The target is an N-acetyltransferase domain-containing protein from Rhodobacterales.

Target sequence: MTINNLESESKKLALIHSLCFEKHPPPYSENTIQGFLKDKNYHLVKEEEKGFALARVIENVSELITLAVVPEFRRSGIANKLLCELIEKIKILGANQFTLEVAENNTPAINLYRKFNFQSLHRRKNYFSNKQDCLDAIVFIKLL

Starting minibinder: DELARFARESREALRKVKDRDDAYKLALEMRLALYERFPGENSDALDALYDFLSARRDFYRKI

Backbone model:
């Protein structure tokens, strides 16, 4: 992969991410995504122009960094495919645990993670808090 | 109290680790150990330790 291909890839992924995220969390910049793609500990799976996912793997531990699917392609099985591919990739890399955090009101994502046999590890109280919204984050873990 | 001892030991162990990748790994392993050793625990002390471990994970995850 050439440097020009890396910059082109980072632009495409940043665009997808910006279509999925606004404030909490804000979208990743091109430079941030480029940093992920250069870092040997970060691992990408993608469905060209429709979505991508990133994991961080250090030896046996891993985390889902982001899973982004363009809104018009949601409910088409792309999130399922990306997560399945990512899990297989990190297992080959030696991960034996895979964690993520999700807002308690994100029912579609929670249903997806439970379908993939993630289990609730902990609930982080008021993780997404303001005066109008007081949302817990659920920490999920999948043992690999 | 067993949870309080686990918390003190966890904070001490993590403070002693110097390598960033080792500290990241240890923080995530301790989160799992906390879940496995204190199933069903639902207290401010457990939340505080979990948040501490997560904050250390965030610190060591920085690029």
């Amino acid at each position: 992969m050439t440097i020009n291909n890396l910059e082109s890839e980072s632009k495409k992924l940043a665009l997808i991410h910006s279509l999925c995220f606004e404030k909490h969390p804000p979208p990743y910049s091109e430079n941030t995504i480029q940093g992920f793609l250069k870092d040997k500990n970060y691992h990408l799976v993608k469905e060209e122009e429709k979505g991508f996912a990133l994991a961080r793997v250090i030896e046996n531990v891993s985390e889902l960094i982001t899973l982004a699917v363009v809104p018009e392609f949601r409910r088409s099985g792309i999130a399922n495919k990306l997560l399945c591919e990512l899990i297989e990739k990190i297992k080959i890399l030696g991960a034996n645990q895979f964690t993520l955090e999700v807002a308690e009101n994100n029912t579609p994502a929670i249903n997806l993670y439970r379908k993939f046999n993630f289990q609730s590890l902990h609930r982080r109280k008021n993780y997404f808090s303001n005066k109008q919204d007081c949302l817990d984050a659920i920490v999920f873990i999948k043992l690999l | 109290d067993e949870l309080a001892r686990f918390a003190r030991e966890s904070r001490e162990a993590l403070r002693k680790v110097k390598d960033r990748d080792d500290a990241y790994k240890l923080a995530l392993e301790m989160r799992l150990a906390l879940y496995e050793r204190f199933p069903g625990e639902n207290s401010d002390a457990l939340d505080a330790l979990y948040d501490f471990l997560s904050a250390r994970r965030d610190f060591y995850r920085k690029i």

All structures and binding outcomes here were predicted by computation, and none comes from an experiment.

The first step, Y35E/Y50N, replaced two binder tyrosines: Tyr35 in helix 2, which lay against target Leu121, and Tyr50 in helix 3, which covered target Leu121, His122, Arg124 and Val139. The pair was predicted to be damaging. Glu35 still met Leu121, but Asn50 reached only His122. Smaller polar side chains probably covered this partly hydrophobic patch less well, though the two mutations cannot be judged separately.

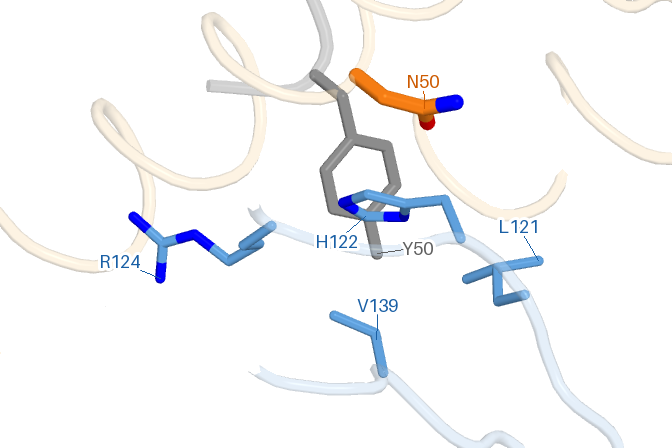
Y50N beside target Leu121, His122, Arg124 and Val139, with the old side chain gray, the new one orange and target residues blue. Here and below, any dashes link polar atoms that lie close in one sampled model; the text counts only contacts that most of the models share.

Next, S54D changed a helix 3 serine that only grazed target Arg124. The predicted effect was positive, and this design became the parent. Asp54 rested against Arg124, formed a salt bridge with it and hydrogen-bonded to target His122. Elsewhere, binder Tyr35 gained a hydrogen bond to target Gln119, while binder Arg31 lost its salt bridge to target Glu101. A slightly longer polar side chain seems to have closed a gap that serine left open.

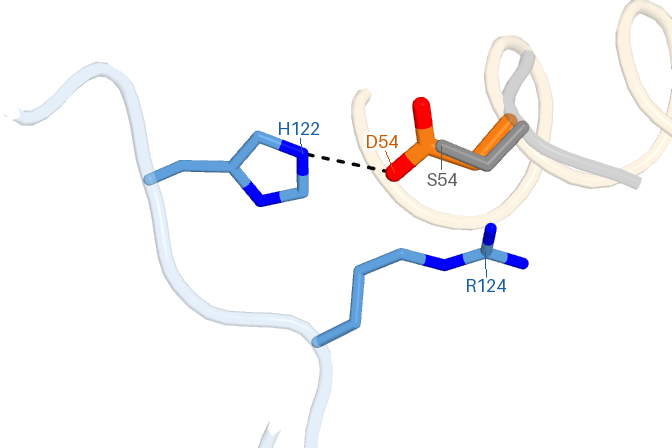
S54D with target His122 and Arg124.

Y35I/D54Y altered both the tyrosine touching target Gln119 and Leu121 and the aspartate paired with target His122 and Arg124. Together they were predicted to be damaging. Ile35 contacted Leu121 and His122 but could not hydrogen-bond to Gln119. Tyr54 kept a hydrogen bond to His122 and lay against both His122 and Arg124, without a salt bridge. Binder Leu32 and Tyr50 each lost a hydrophobic contact, suggesting that the new shapes shifted the fit.

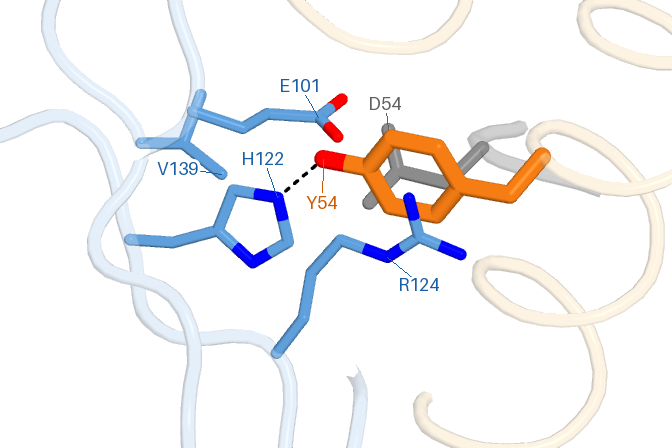
D54Y among target Glu101, His122, Arg124 and Val139.

Binder Leu28, in helix 2, sat against target Val61 and Glu63 before the mutation L28K. The predicted effect was strongly negative. Lys28 stayed on Val61 and made hydrogen bonds to target Thr99 and the backbone of Ser62, but binder Tyr24 and Arg57 lost their packing against Glu63. The new bonds probably could not repay the cost of putting a charge in a spot suited to a compact hydrocarbon.

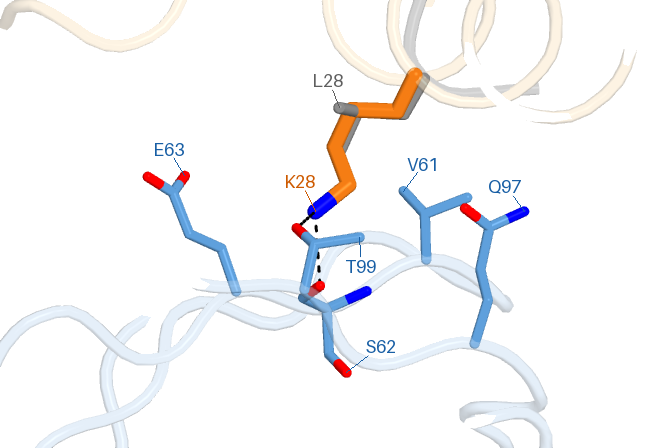
L28K with target Val61, Ser62, Glu63, Gln97 and Thr99.

R61H moved to the end of helix 3, where binder Arg61 lay along target Arg56 and Ile65 and formed a salt bridge with Glu63. This was predicted to be highly damaging. His61 made only glancing contact with those residues and target Tyr42. Shorter and mostly uncharged, histidine apparently supplied neither the reach nor the ion pair.

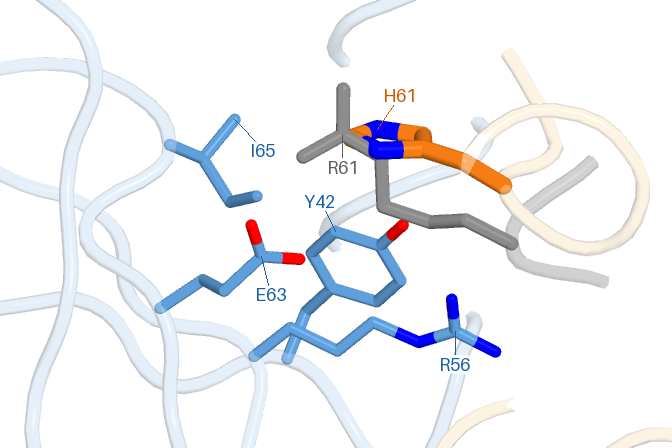
R61H near target Tyr42, Arg56, Glu63 and Ile65.

R61N put asparagine in place of the same arginine, with its contacts to target Arg56, Glu63 and Ile65. The predicted effect was negative, though less severe than with histidine. Asn61 hydrogen-bonded to Arg56, which may have made up a little for the missing salt bridge and packing.

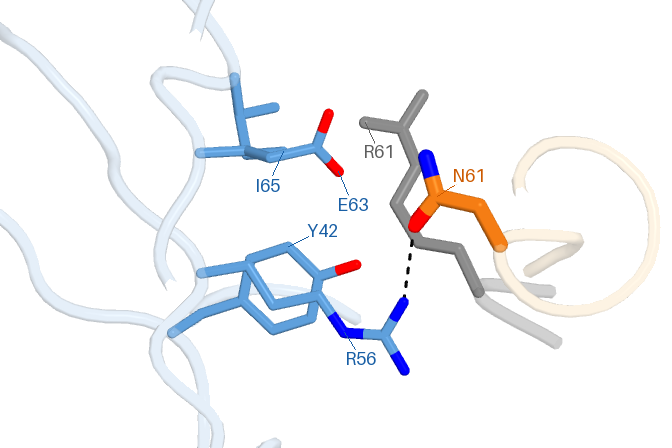
R61N near target Tyr42, Arg56, Glu63 and Ile65.

K25Q/E29R involved two helix 2 residues facing a target loop. Binder Lys25 touched target Glu59 and Val61, forming a salt bridge with the former, and binder Glu29 hydrogen-bonded to target Asn60. The combination was predicted to be damaging. Gln25 retained the packing without the charge pair, and Arg29 merely brushed target Asn60, Val61 and Gln97. Either lost polar interaction could have been responsible.

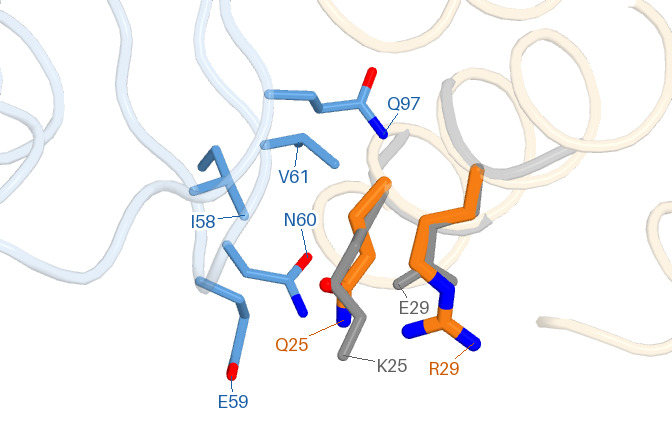
K25Q/E29R with target Ile58, Glu59, Asn60, Val61 and Gln97.

R57E reversed the charge of a helix 3 arginine that formed salt bridges with target Glu63 and Glu101 while lying near target Arg124. A large negative effect was predicted. Glu57 now faced both glutamates with a like charge, and binder Tyr24, Leu28 and Arg31 each lost a contact. Repulsion from this acidic pair was the likely cause, and a new salt bridge from binder Arg61 to Glu101 did not rescue the design.

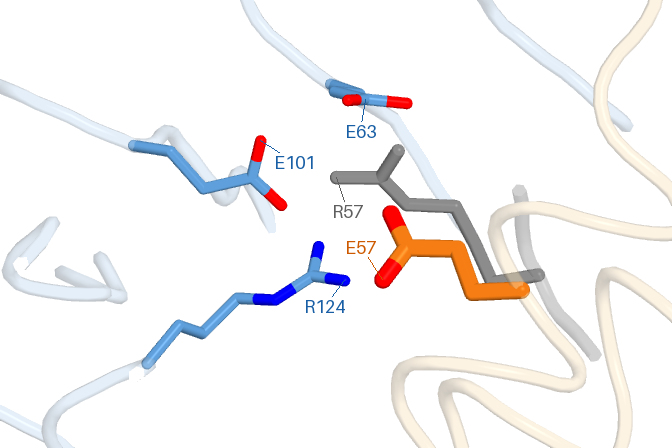
R57E with target Glu63, Glu101 and Arg124.

L28F/Y35F placed phenylalanine at two helix 2 sites, replacing the leucine on target Val61 and Glu63 and the tyrosine on target Gln119 and Leu121. The step was predicted to be severely damaging. Phe28 met target Val61, Ser62 and Thr99, while Phe35 touched only Leu121. As with L28K, binder Tyr24 and Arg57 lost packing against Glu63, which hints at crowding around position 28 without isolating that mutation.

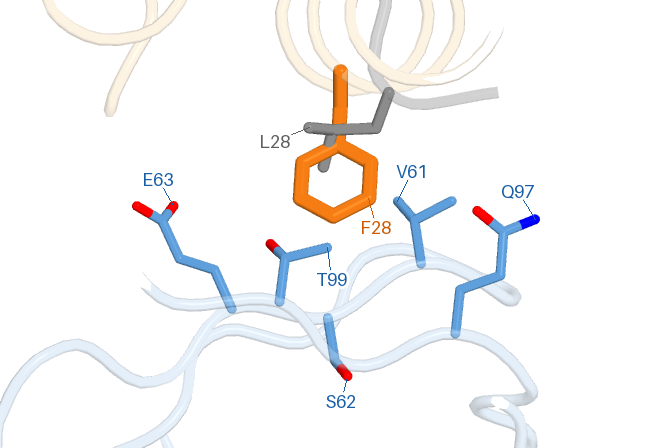
L28F with target Val61, Ser62, Glu63, Gln97 and Thr99.

In the parent, Arg31 of helix 2 hydrogen-bonded to target Thr99 and leaned on Leu121. For R31F, the predicted effect was markedly negative. Phe31 kept the Leu121 contact but had no group to bond with Thr99, and binder Asp54 lost its hydrogen bond to target His122. The site appears to need a flexible side chain with a polar tip.

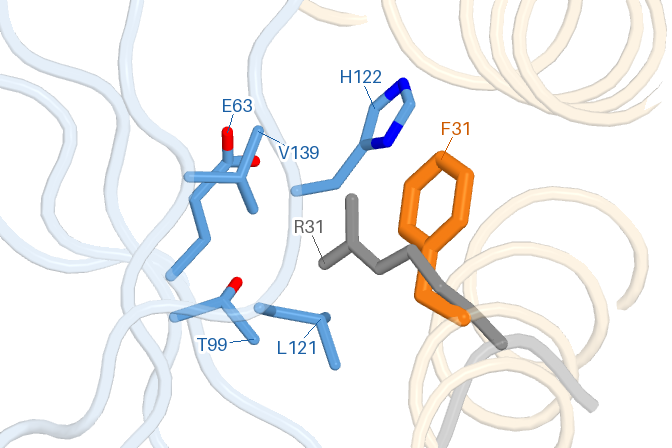
R31F with target Glu63, Thr99, Leu121, His122 and Val139.

L28F/R31V combined mutations of the leucine on target Val61 and Glu63 and the arginine on target Thr99 and Leu121. This was predicted to be very damaging. The complex could not be modelled reliably, so no new contacts could be assigned. Adding bulk at one site while removing reach and polarity a helical turn away may have spoiled the fit of helix 2.

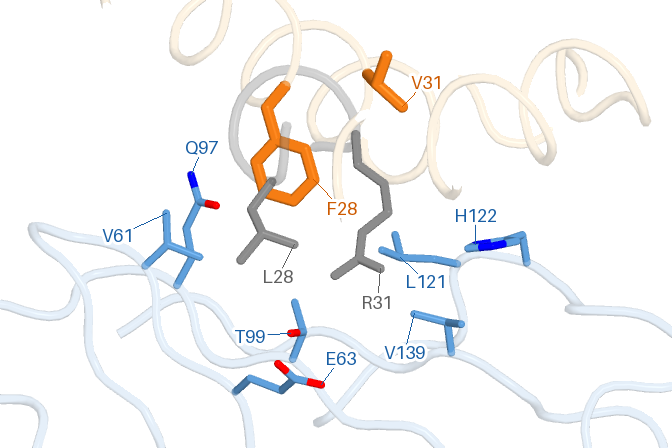
L28F/R31V with target Val61, Glu63, Thr99, Leu121 and Val139.

Y50L/R61K changed two helix 3 residues: the tyrosine now resting on target Leu121 and His122, and the arginine contacting target Arg56, Glu63 and Ile65. The predicted effect was large and negative. Lys61 preserved those contacts, salt bridge included, and added a backbone hydrogen bond with target Tyr42. Leu50 touched only target Arg124. Loss of the aromatic ring is therefore the more obvious suspect, although neither mutation was tried alone.

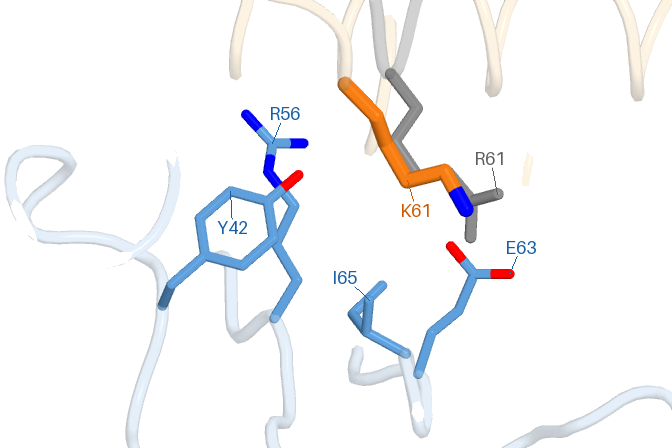
R61K near target Tyr42, Arg56, Glu63 and Ile65.

R61Q returned to the binder arginine that spanned target Arg56 and Ile65 and paired with Glu63. It was predicted to be strongly damaging. Gln61 hydrogen-bonded to Glu63 but lost the packing, and a neutral amide evidently could not stand in for the long cation. The contacts do not explain why it fared worse than asparagine.

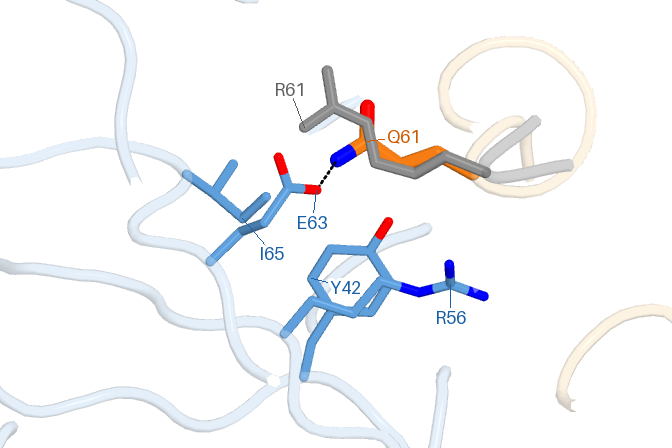
R61Q near target Tyr42, Arg56, Glu63 and Ile65.

D54N removed the charge from the binder aspartate that hydrogen-bonded to target His122 and formed a salt bridge with Arg124. The mutation was predicted to be tolerated, with essentially no change, and the parent was retained. Asn54 still lay against Arg124 but made neither polar interaction. The earlier gain over serine may thus have owed more to size and contact than to charge.

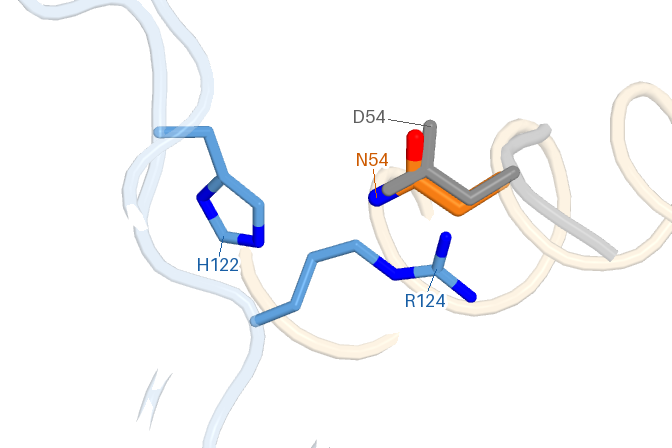
D54N with target His122 and Arg124.

Y35F/R57K made conservative exchanges at the tyrosine touching target Gln119 and Leu121 and the arginine bridging target Glu63 and Glu101. The pair was predicted to be advantageous, and both mutations passed into the new parent. Phe35 lost the hydrogen bond but packed against Gln119 as well as Leu121, and Lys57 kept both salt bridges. The ring and the positive charge were apparently the features worth preserving. These similar contacts do not show why the design improved or which mutation deserved the credit.

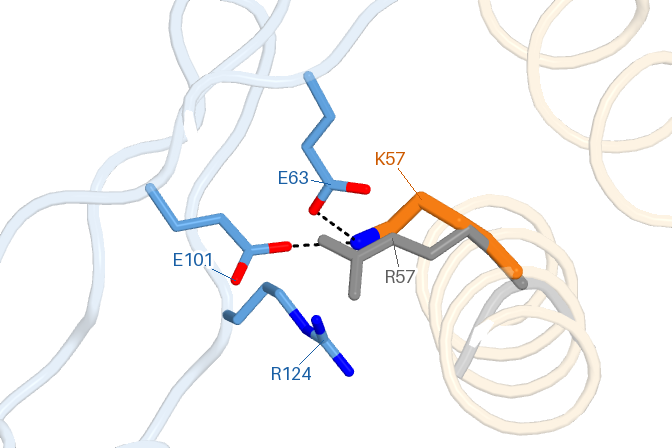
R57K with target Glu63, Glu101 and Arg124.

D21N neutralized a helix 2 aspartate that, in this parent, formed a salt bridge with target Arg56 and touched Ile58. The predicted effect was neutral, so the parent stayed unchanged. Asn21 hydrogen-bonded to Arg56 and remained against Ile58, suggesting that a similarly sized polar group served about as well as the charge.

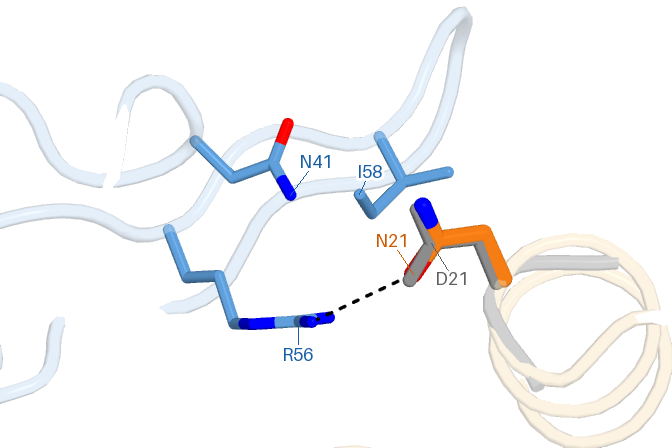
D21N with target Asn41, Arg56 and Ile58.

L28R replaced the binder leucine, which by then rested on target Val61 and Thr99. The mutation was predicted to be highly damaging. Arg28 kept both contacts and added hydrogen bonds to Thr99 and the backbone of target Ser62. However, binder Tyr24 lost its packing on target Arg56, and binder Lys57 its packing on Glu63. Like lysine, the long charged side chain seemed to gain bonds at its neighbors' expense.

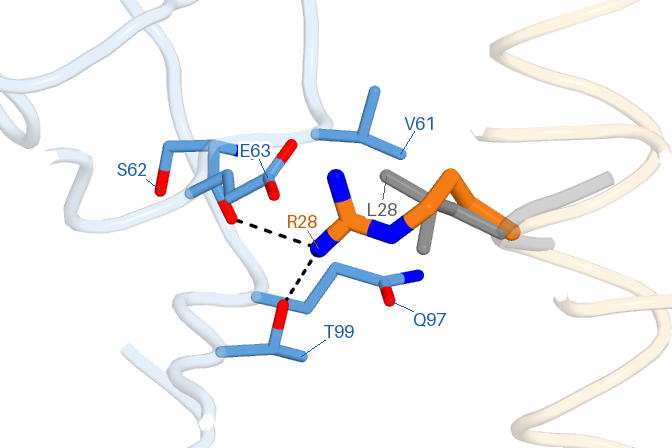
L28R with target Val61, Ser62, Glu63, Gln97 and Thr99.

The best design overall carried Y35F/S54D/R57K. It had a confidently modelled interface and was predicted to bind far better than the starting minibinder.

Final sequence: DELARFARESREALRKVKDRDDAYKLALEMRLALFERFPGENSDALDALYDFLDARKDFYRKI

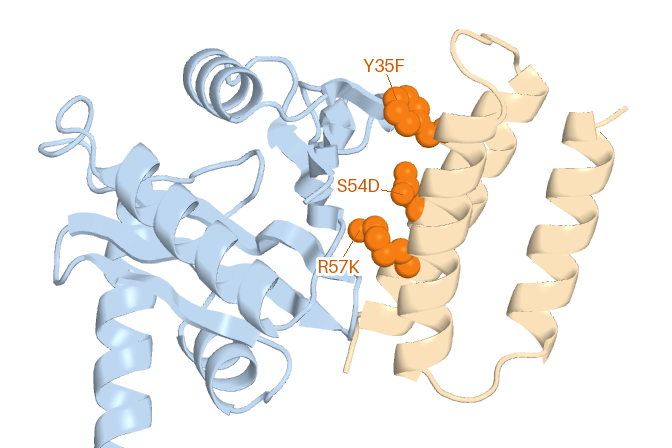
The final complex, with the target pale blue, the binder pale orange and side chains that differ from the start shown as orange spheres.

The predictions favored two binder helices lying across the target's strands, with positive charge facing target Glu63 and Glu101. Binder position 57 suited lysine or arginine, and position 61 did best with arginine. Helix 2 was best served by leucine at 28, against target Val61, and arginine at 31, reaching target Thr99. Aromatic rings at binder 35 and 50 were favored over the patch around target Leu121, though that evidence came only from paired mutations. The same caveat applied to keeping binder Lys25 and Glu29 against the target loop. Aspartate and asparagine served about equally at binder 54, beside target Arg124, and at 21, beside target Arg56. Binder Tyr24 and Leu32 also made contacts but were never varied.

The predictions disfavored an acid at binder position 57, shorter neutral residues at 61, phenylalanine at 31, and long charged or probably aromatic side chains at 28. They also argued against accepting new hydrogen bonds when the price was the packing of neighboring residues.